A methionine on a helix of TusD, flanked by tryptophan, alanine and isoleucine, forms a greasy patch where a nanobody is modelled to sit. TusD, the target here, is a sulfurtransferase complex subunit from Alcanivorax. Nothing was measured in a lab: every structure and every effect below is a computer prediction.

The target sequence: MQFAILVNAAADSPAALTALLSCKALHAHPDHQLYRLFFYSDGIHLCHRHAWRGDGDNANAAQQWQQWVQESGIHAEVCVGAAQRRGIVAGDTGHTLADGFSLVGLGQWADAMINAQRVLQFG

The starting nanobody: QVQLQESGGGLVQAGGSLRLSCAASGRISSNYLFAWFRQTPGKEREFVAAIIWGDGNTLYADSVKGRLTISRGNAKNTVSLQMNVLKPDDTAVYYCAAGDLISGSGFQYWGQGTQVTVSS

Modelled complex:
């Protein structure tokens, strides 16, 4: 089954980690597919290169997300408008988007709403 | 809640044009996605075109690109589908659908459909 996942969850909320665990499970499942993974609203902060890195007792959600995206090769998409409003940009100067994430428009998420078999939202 | 009503269907000769309209009642926000789907008997519903209400960004099925155009209508809370160079294959019931892009709920609202018949 093809899933589209919308991540609105703030980095310090339980939903941010729940979303990550759900995406990992869907990606590993032989009968399911992560068709699209899209970050919006407060979820934008999970995709910031300089997100807070934790104090040694806990890995923060942003670090775990970014590590998994890089390791898995999953296409992780970030709403460009929401990202820019929150200081997340890609480019030659002031690049703050974490590695493995791509800035895209709402049209990519509209495609997921049209073509995915299941849509889930976290946050 | 949102209610959708299609209009403008009918019989048209191949090569002709037709304009469908979808009137929405209720609360519509800028992040709503409006779409047209079509269905022929014995087949699954097929995506035709979509428009993001707030910014007017559009998406089209490959089978209709260049012939069909979705836009916001002139009347309040309406969406139009301009259908040009119609073919018999375009014969179907056309449904208007809508949903909030960022709620994660998909297309929650559907109209009753309007029949389009293209004769040779």
């Amino acid at each position: 089954m093809q899933f589209a996942i919308l991540v609105n969850a703030a980095a310090d909320s339980p939903a941010a980690l729940t979303a990550l665990l759900s995406c990992k499970a869907l990606h590993a499942h032989p009968d399911h597919q992560l068709y699209r993974l899209f970050f919006y609203s407060d979820g934008i902060h999970l995709c910031h290169r300089h997100a807070w890195r934790g104090d040694g007792d806990n890995a923060n959600a942003a670090q775990q997300w970014q590590q998994w995206v890089q390791e898995s090769g999953i296409h992780a998409e970030v709403c460009v408008g929401a990202a820019q409003r929150r200081g997340i940009v890609a480019g030659d100067t002031g690049h703050t988007l974490a590695d493995g994430f791509s800035l895209v428009g709402l049209g990519q998420w509209a495609d997921a709403m049209i073509n995915a078999q299941r849509v889930l939202q976290f946050g | 809640q949102v209610q959708l009503q299609e209009s403008g269907g009918g019989l048209v000769q191949a090569g002709g044009s037709l304009r469908l309209s979808c009137a929405a009642s209720g609360r519509i926000s800028s992040n709503y996605l409006f779409a047209w789907f079509r269905q022929t008997p014995g087949k699954e519903r097929e995506f035709v075109a979509a428009i993001i209400w707030g910014d007017g960004n559009t998406l089209y099925a490959d089978s209709v690109k260049g012939r069909l155009t979705i836009s916001r209508g002139n009347a309040k809370n309406t969406v139009s589908l301009q259908m040009n160079v119609l073919k018999p294959d375009d014969t179907a019931v056309y449904y208007c659908a809508a949903g909030d892009l960022i709620s994660g709920s998909g297309f929650q609202y559907w109209g009753q459909g309007t029949q389009v018949t293209v004769s040779s």

Numbering runs sequentially along each chain, without an antibody scheme. The binder starts with its three variable loops, CDR1 to CDR3, gathered around the target's Trp109, Ala110, Met113 and Ile114. Each mutant is built from, and compared with, the best version so far, called the working design.

## Positions 99, 106 and 107

In CDR3, this mutant changes glycine 99 to glutamine, glycine 106 to serine and phenylalanine 107 to tyrosine. Both glycines graze the target's Met113, and the phenylalanine rests on Met113 and Ile114.

The combination is predicted to destabilize the complex severely. No reliable binding arrangement emerges, and this mutant alone cannot say which mutation is responsible.

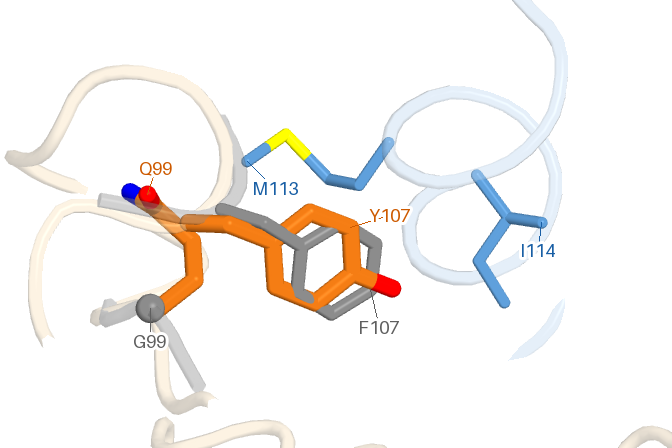
Phenylalanine 107 to tyrosine and glycine 99 to glutamine beside target Met113 and Ile114, with old side chains gray, new ones orange and target residues blue. Here and below, any dashes link polar atoms that lie close in one sampled model; the description keeps to bonds found in a majority of the models.

## A mutation in each loop

Here the mutations are leucine 33 to methionine in CDR1, leucine 59 to serine in CDR2 and isoleucine 102 to valine in CDR3. On the target, the first leucine touches Ala110, Met113 and Ile114, the second Ala110 and Asp111, and the isoleucine Tyr40.

This mutant is expected to be a stronger binder and becomes the working design. The nanobody shifts: Met33 spans target Leu106, Trp109, Ala110 and Met113, and Val102 meets target Gln121. Ser59 lies against target Gly105 and Leu106, hydrogen bonding to the latter's backbone. In the framework, Phe37 takes over target Ile114 as Phe47 moves to target Gly107 and Ala110. A flexible methionine and a small polar serine may suit this seating, though no mutation can be credited individually.

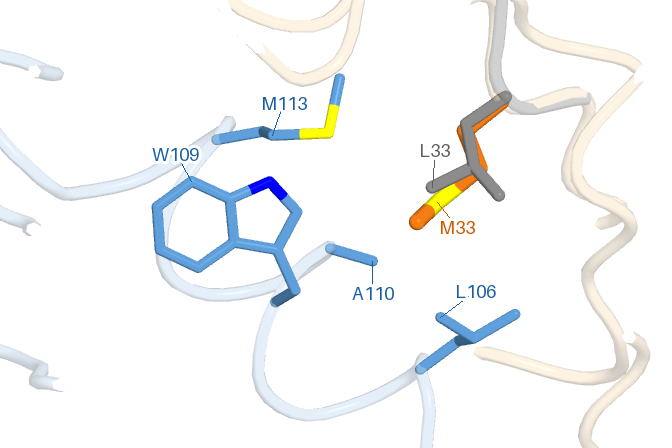
Leucine 33 to methionine among target Leu106, Trp109, Ala110 and Met113, with the old binder overlaid on the new pose.

## Positions 50 and 57

Within CDR2, alanine 50 goes to isoleucine and asparagine 57 to glycine. The alanine sits against target Leu106, while the asparagine hydrogen bonds to target Tyr40 and leans on Arg85.

The pair is predicted to be strongly deleterious, and the binder's placement becomes uncertain. Crowding at 50, loss of the amide at 57, or both could account for it.

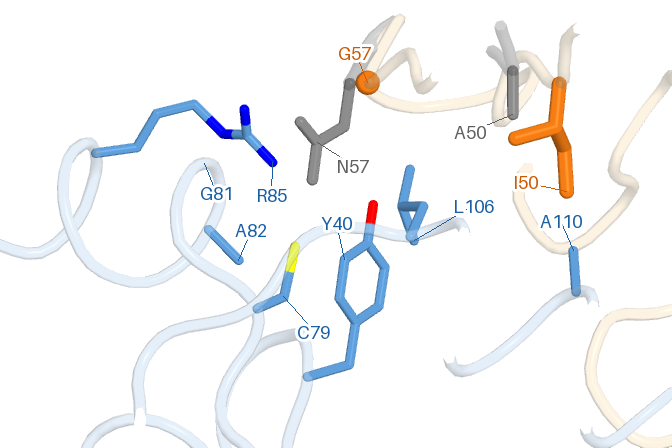
Asparagine 57 to glycine and alanine 50 to isoleucine near target Tyr40, Arg85 and Leu106.

## Positions 55, 57 and 59

CDR2 turns greasier, with aspartate 55 to valine, asparagine 57 to leucine and serine 59 to leucine. Asp55 and Asn57 hydrogen bond to target Tyr40, and Ser59 to the backbone of target Leu106.

These mutations are expected to reduce affinity sharply. The model finds no convincing fit, plausibly because hydrocarbon side chains cannot replace those hydrogen bonds.

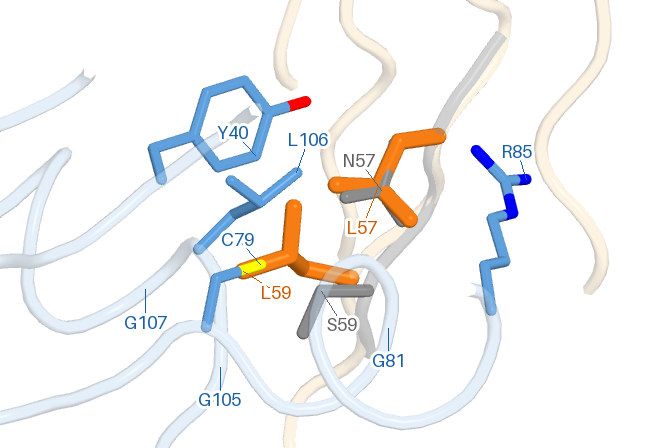
Asparagine 57 to leucine and serine 59 to leucine, overlaid on the earlier pose near target Tyr40, Arg85, Gly105 and Leu106.

## Position 107

Phenylalanine 107 to tyrosine now comes alone, adding a hydroxyl to a ring that lies on target Ala110, Met113 and Ile114.

The result is expected to be a much weaker binder, with no dependable pose. The hydroxyl may lack room or a polar partner on this hydrophobic surface. This mutation could be enough to explain the first mutant, although that does not clear its companions.

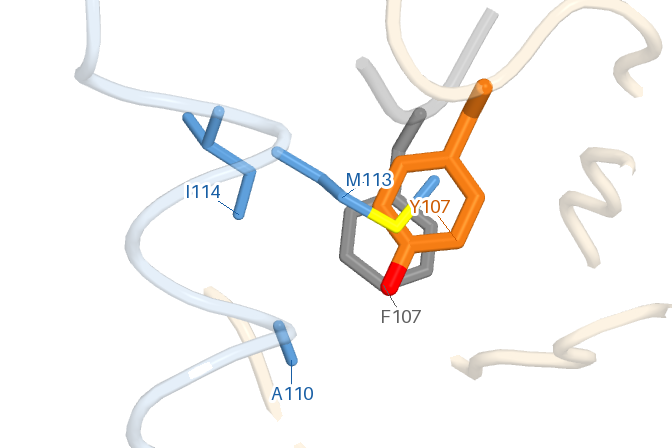
Phenylalanine 107 to tyrosine beside target Ala110, Met113 and Ile114.

## Positions 56 and 103

At the interface rim, glycine 56 changes to leucine in CDR2 and serine 103 to threonine in CDR3. The originals only brush target Arg85 and Val119, respectively.

Together they are predicted to be deleterious. Leu56 finds no lasting partner, Thr103 still skims target Val119, and the binder's Asn57 slips off target Arg85. Replacing glycine may restrict the shape of the loop.

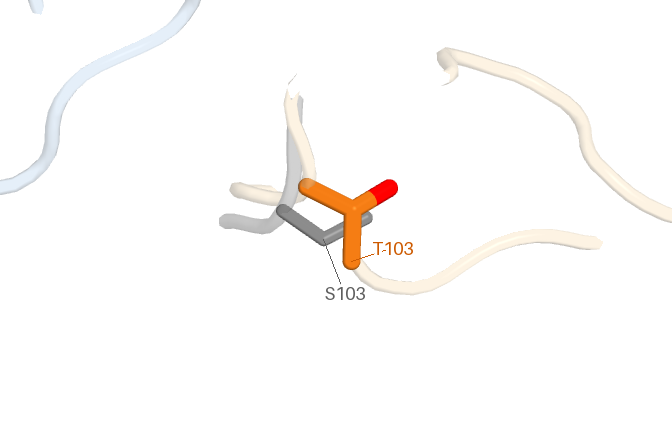
Serine 103 to threonine, with no target residue near enough to draw.

## Position 50

Alanine 50 to serine adds a hydroxyl to the methyl group that meets target Leu106.

The mutation is predicted to destabilize the complex greatly. The binder moves, leaving Ser50 in faint contact with target Ile114, while Met33 loses target Leu106 and Phe37 loses target Ile114. A small nonpolar side chain here seems to help set the binder's position.

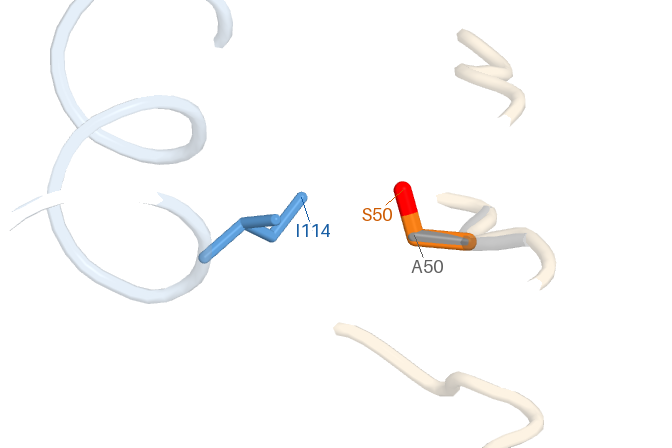
Alanine 50 to serine near target Ile114, with the old binder overlaid on the new pose.

## Positions 57 and 101

Asparagine 57 to phenylalanine is paired with leucine 101 to proline in CDR3. The asparagine engages target Tyr40 and Arg85. The leucine touches target Leu6, and its backbone hydrogen bonds to target Trp109.

Predicted affinity falls steeply, and no trustworthy complex forms. Phenylalanine lacks the asparagine's amide and proline has no backbone NH, so either might remove a hydrogen bond.

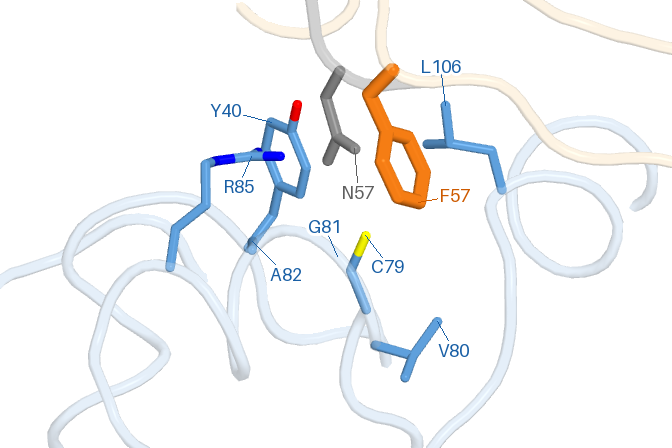
Asparagine 57 to phenylalanine near target Tyr40, Gly81 and Arg85.

## Position 57

Asparagine 57 to tryptophan puts a large ring system in place of the amide beside target Tyr40 and Arg85.

This mutant is expected to be a weaker binder. The pose changes, and Trp57 lands on target Gly107, Ala110 and Ile114. That new packing apparently does not repay the loss of the Tyr40 bond and of contacts made by the binder's Met33, Phe37 and Phe47.

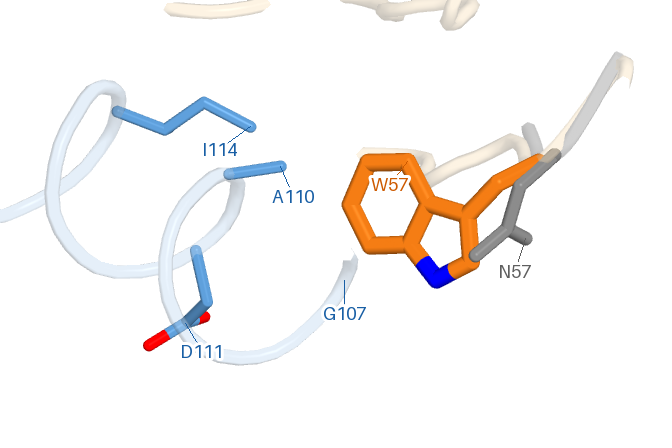
Asparagine 57 to tryptophan near target Gly107, Ala110 and Ile114, with the old binder overlaid on the new pose.

## Positions 105 and 107

In CDR3, serine 105 changes to aspartate and phenylalanine 107 to methionine. The serine has no consistent partner, while the phenylalanine covers target Ala110, Met113 and Ile114.

The pair is predicted to stabilize the complex, and both mutations join the working design. Met107 keeps the ring's contacts and adds a backbone-to-backbone hydrogen bond with target Met113. Elsewhere, binder Asp55 forms a salt bridge with target Arg85, and framework Trp110 reaches target Ile114. A pliable side chain may let the loop settle closer, but Asp105, still without steady contact, could contribute indirectly.

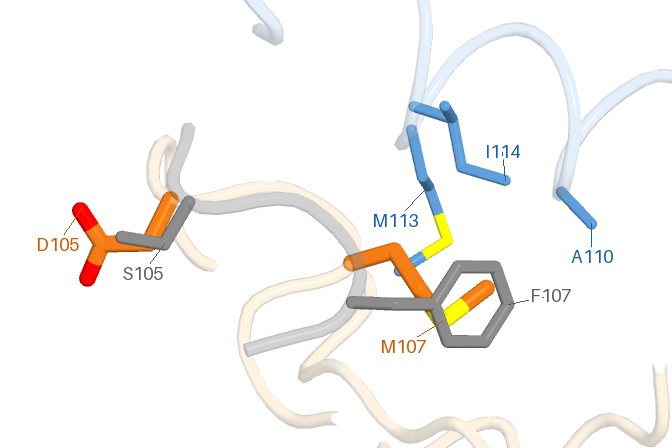
Phenylalanine 107 to methionine and serine 105 to aspartate, with target Ala110, Met113 and Ile114.

## Position 101

Leucine 101 to methionine alters a side chain that now nestles among target Leu6, Tyr40 and Met113.

The mutation is expected to enhance affinity and is carried forward. Met101 contacts target Tyr40, Trp109 and Met113, and its backbone bonds to Trp109, as the leucine's did in earlier designs. The longer, unbranched chain probably fits these aromatic neighbors better, enough to offset losing binder Asp55's salt bridge.

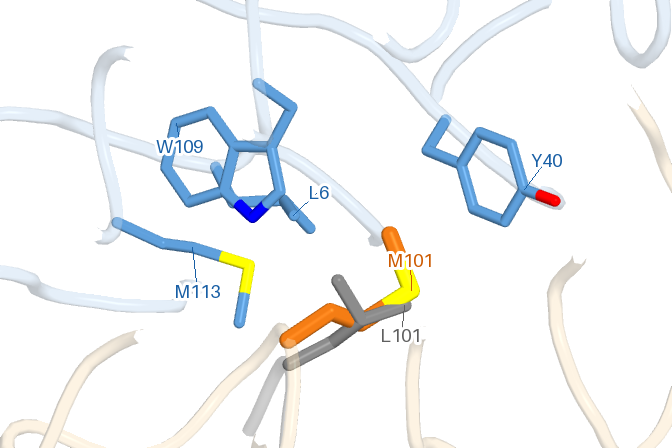
Leucine 101 to methionine among target Leu6, Tyr40, Trp109 and Met113.

## Position 57 again

Next comes asparagine 57 to arginine. In the working design, the asparagine hydrogen bonds to target Tyr40 and rests against Gly81.

The change is predicted to be highly deleterious, leaving no well-defined binding mode. Arginine may be too long for the space, and it would bring positive charge near target Arg85.

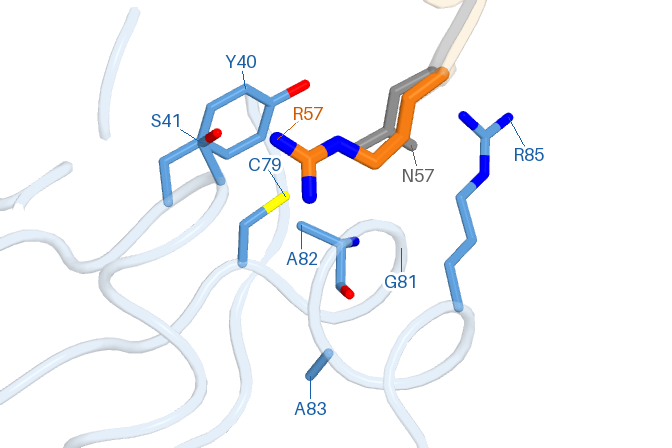
Asparagine 57 to arginine, overlaid on the earlier pose near target Tyr40, Gly81 and Arg85.

## Position 99

Glycine 99 to valine adds a branched side chain where the binder only just reaches target Met113.

This is expected to reduce affinity. Val99 does press on Met113, but the binder shifts: Met33 loses target Trp109 and Met113, and Asp55 loses its bond to target Tyr40. Despite new framework contacts, filling this space seems to displace more useful interactions.

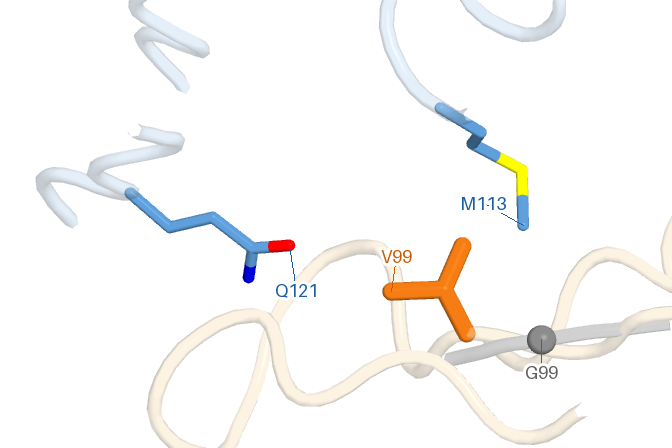
Glycine 99 to valine with target Met113 and Gln121.

## Position 58

Threonine 58 to valine swaps a hydroxyl for a methyl at a CDR2 position that lightly touches target Leu106.

The swap is predicted to be neutral and is not kept. Valine makes the same glancing contact, suggesting the hydroxyl matters little. Binder Asp55 regains its salt bridge to target Arg85 without evident benefit.

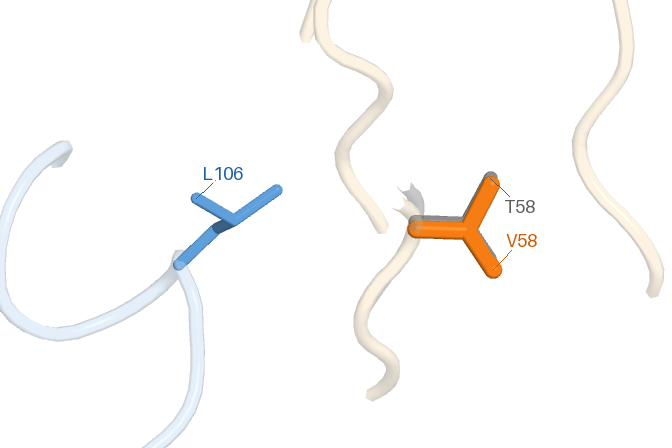
Threonine 58 to valine beside target Leu106.

## Positions 33 and 50

This mutant combines methionine 33 to valine with alanine 50 to tyrosine. Both original residues touch target Leu106, and the methionine extends across Trp109, Ala110 and Met113.

A far weaker binder is expected. In a shifted pose, Val33 scarcely reaches target Ala110 and Met113. Tyr50 lies on target Ala110, Asp111 and Ile114, hydrogen bonding to Asp111 and the Gly107 backbone. Those additions apparently cannot replace the methionine's packing and the lost bond from binder Asp55 to target Tyr40.

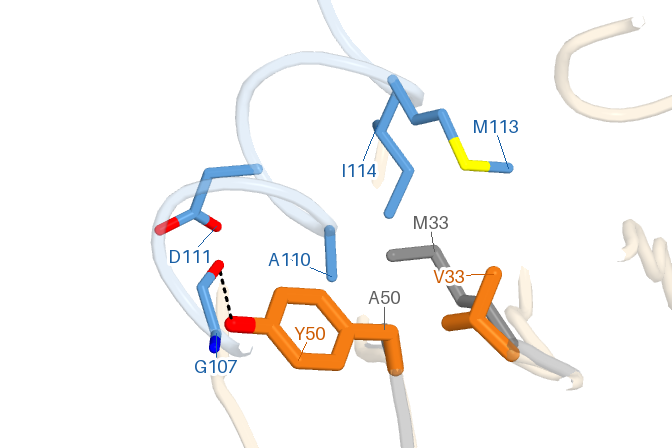
Alanine 50 to tyrosine and methionine 33 to valine near target Gly107, Ala110, Asp111 and Met113, with the old binder overlaid on the new pose.

## Positions 58 and 101

Threonine 58 to arginine accompanies methionine 101 to glycine. The threonine skirts target Leu106, whereas the methionine sits against target Tyr40, Trp109 and Met113.

The two are predicted to destabilize the complex substantially. Arg58 stays peripheral, Gly101 merely brushes target Val119, Leu120 and Gln121, and binder Val102 loses its hold on Gln121. Removing the methionine is the likelier cause, though it is not tested separately.

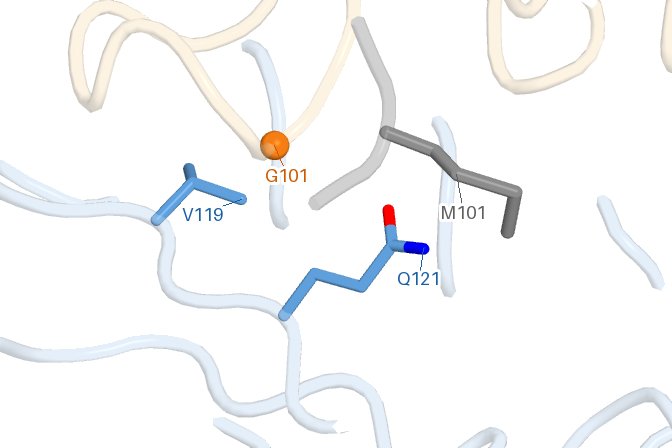
Methionine 101 to glycine near target Val119 and Gln121, with the old binder overlaid on the new pose.

## Positions 99 and 101

Glycine 99 to leucine and methionine 101 to tyrosine both enlarge CDR3 side chains. The glycine grazes target Met113, which the methionine contacts along with Tyr40 and Trp109.

The predicted effect is strongly deleterious, and the model cannot place the binder with confidence. The added bulk may overcrowd the space around target Met113.

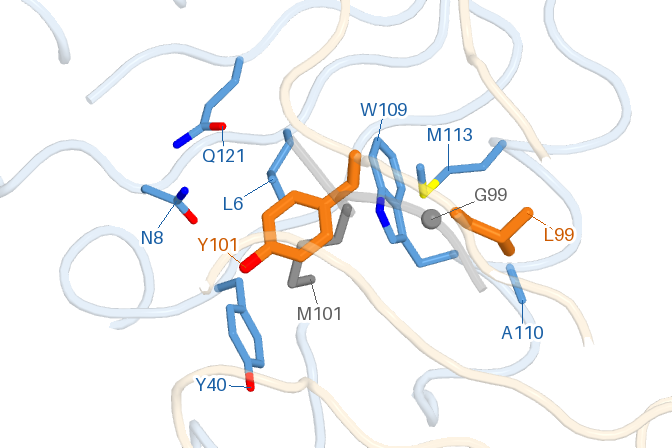
Methionine 101 to tyrosine and glycine 99 to leucine near target Tyr40, Trp109 and Met113.

## Position 33

Methionine 33 to tyrosine introduces a ring where a flexible chain lies across target Leu106, Trp109, Ala110 and Met113.

The mutation is expected to reduce affinity drastically, and no credible pose remains. A rigid ring with a polar tip probably cannot follow the helix surface as methionine does.

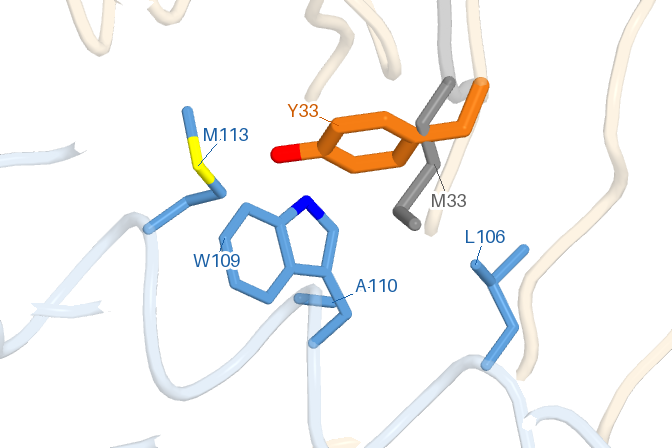
Methionine 33 to tyrosine among target Leu106, Trp109, Ala110 and Met113.

## What the predictions favor

The best design carries leucine 33 to methionine, leucine 59 to serine, leucine 101 to methionine, isoleucine 102 to valine, serine 105 to aspartate and phenylalanine 107 to methionine. It is expected to be a much stronger binder than the starting nanobody, and its interface is modelled with confidence.

Its sequence: QVQLQESGGGLVQAGGSLRLSCAASGRISSNYMFAWFRQTPGKEREFVAAIIWGDGNTSYADSVKGRLTISRGNAKNTVSLQMNVLKPDDTAVYYCAAGDMVSGDGMQYWGQGTQVTVSS

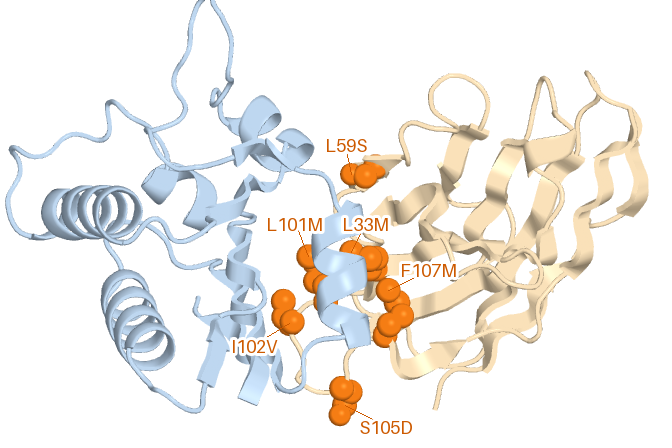
The whole final complex, with the target pale blue, the binder pale orange and side chains that differ from the start as orange spheres.

The predictions favor flexible, nonpolar side chains over the target helix from Leu106 to Ile114. Methionines at binder positions 33, 101 and 107 carry this core, although only the gain at 101 is isolated by a single mutation. The binder's Ala50 and Ile52 meet target Leu106, Val102 meets target Gln121, and framework Phe37, Phe47 and Trp110 add aromatic packing.

Beside that core, the models prefer short polar side chains: binder Asp55 and Asn57 to hydrogen bond with target Tyr40, and Ser59 to reach the backbone of target Leu106. Binder positions 50 and 99 fare best as alanine and glycine.

The changes to avoid in the binder are tyrosine at 33 or 107, a hydroxyl at 50, added bulk at 99 and large replacements for Asn57. Combined mutations also cast doubt on bulk at 50 and on glycine, proline or tyrosine at 101. On this target, a new contact is not predicted to help when it pulls the binder's CDR2 away from the target's Tyr40.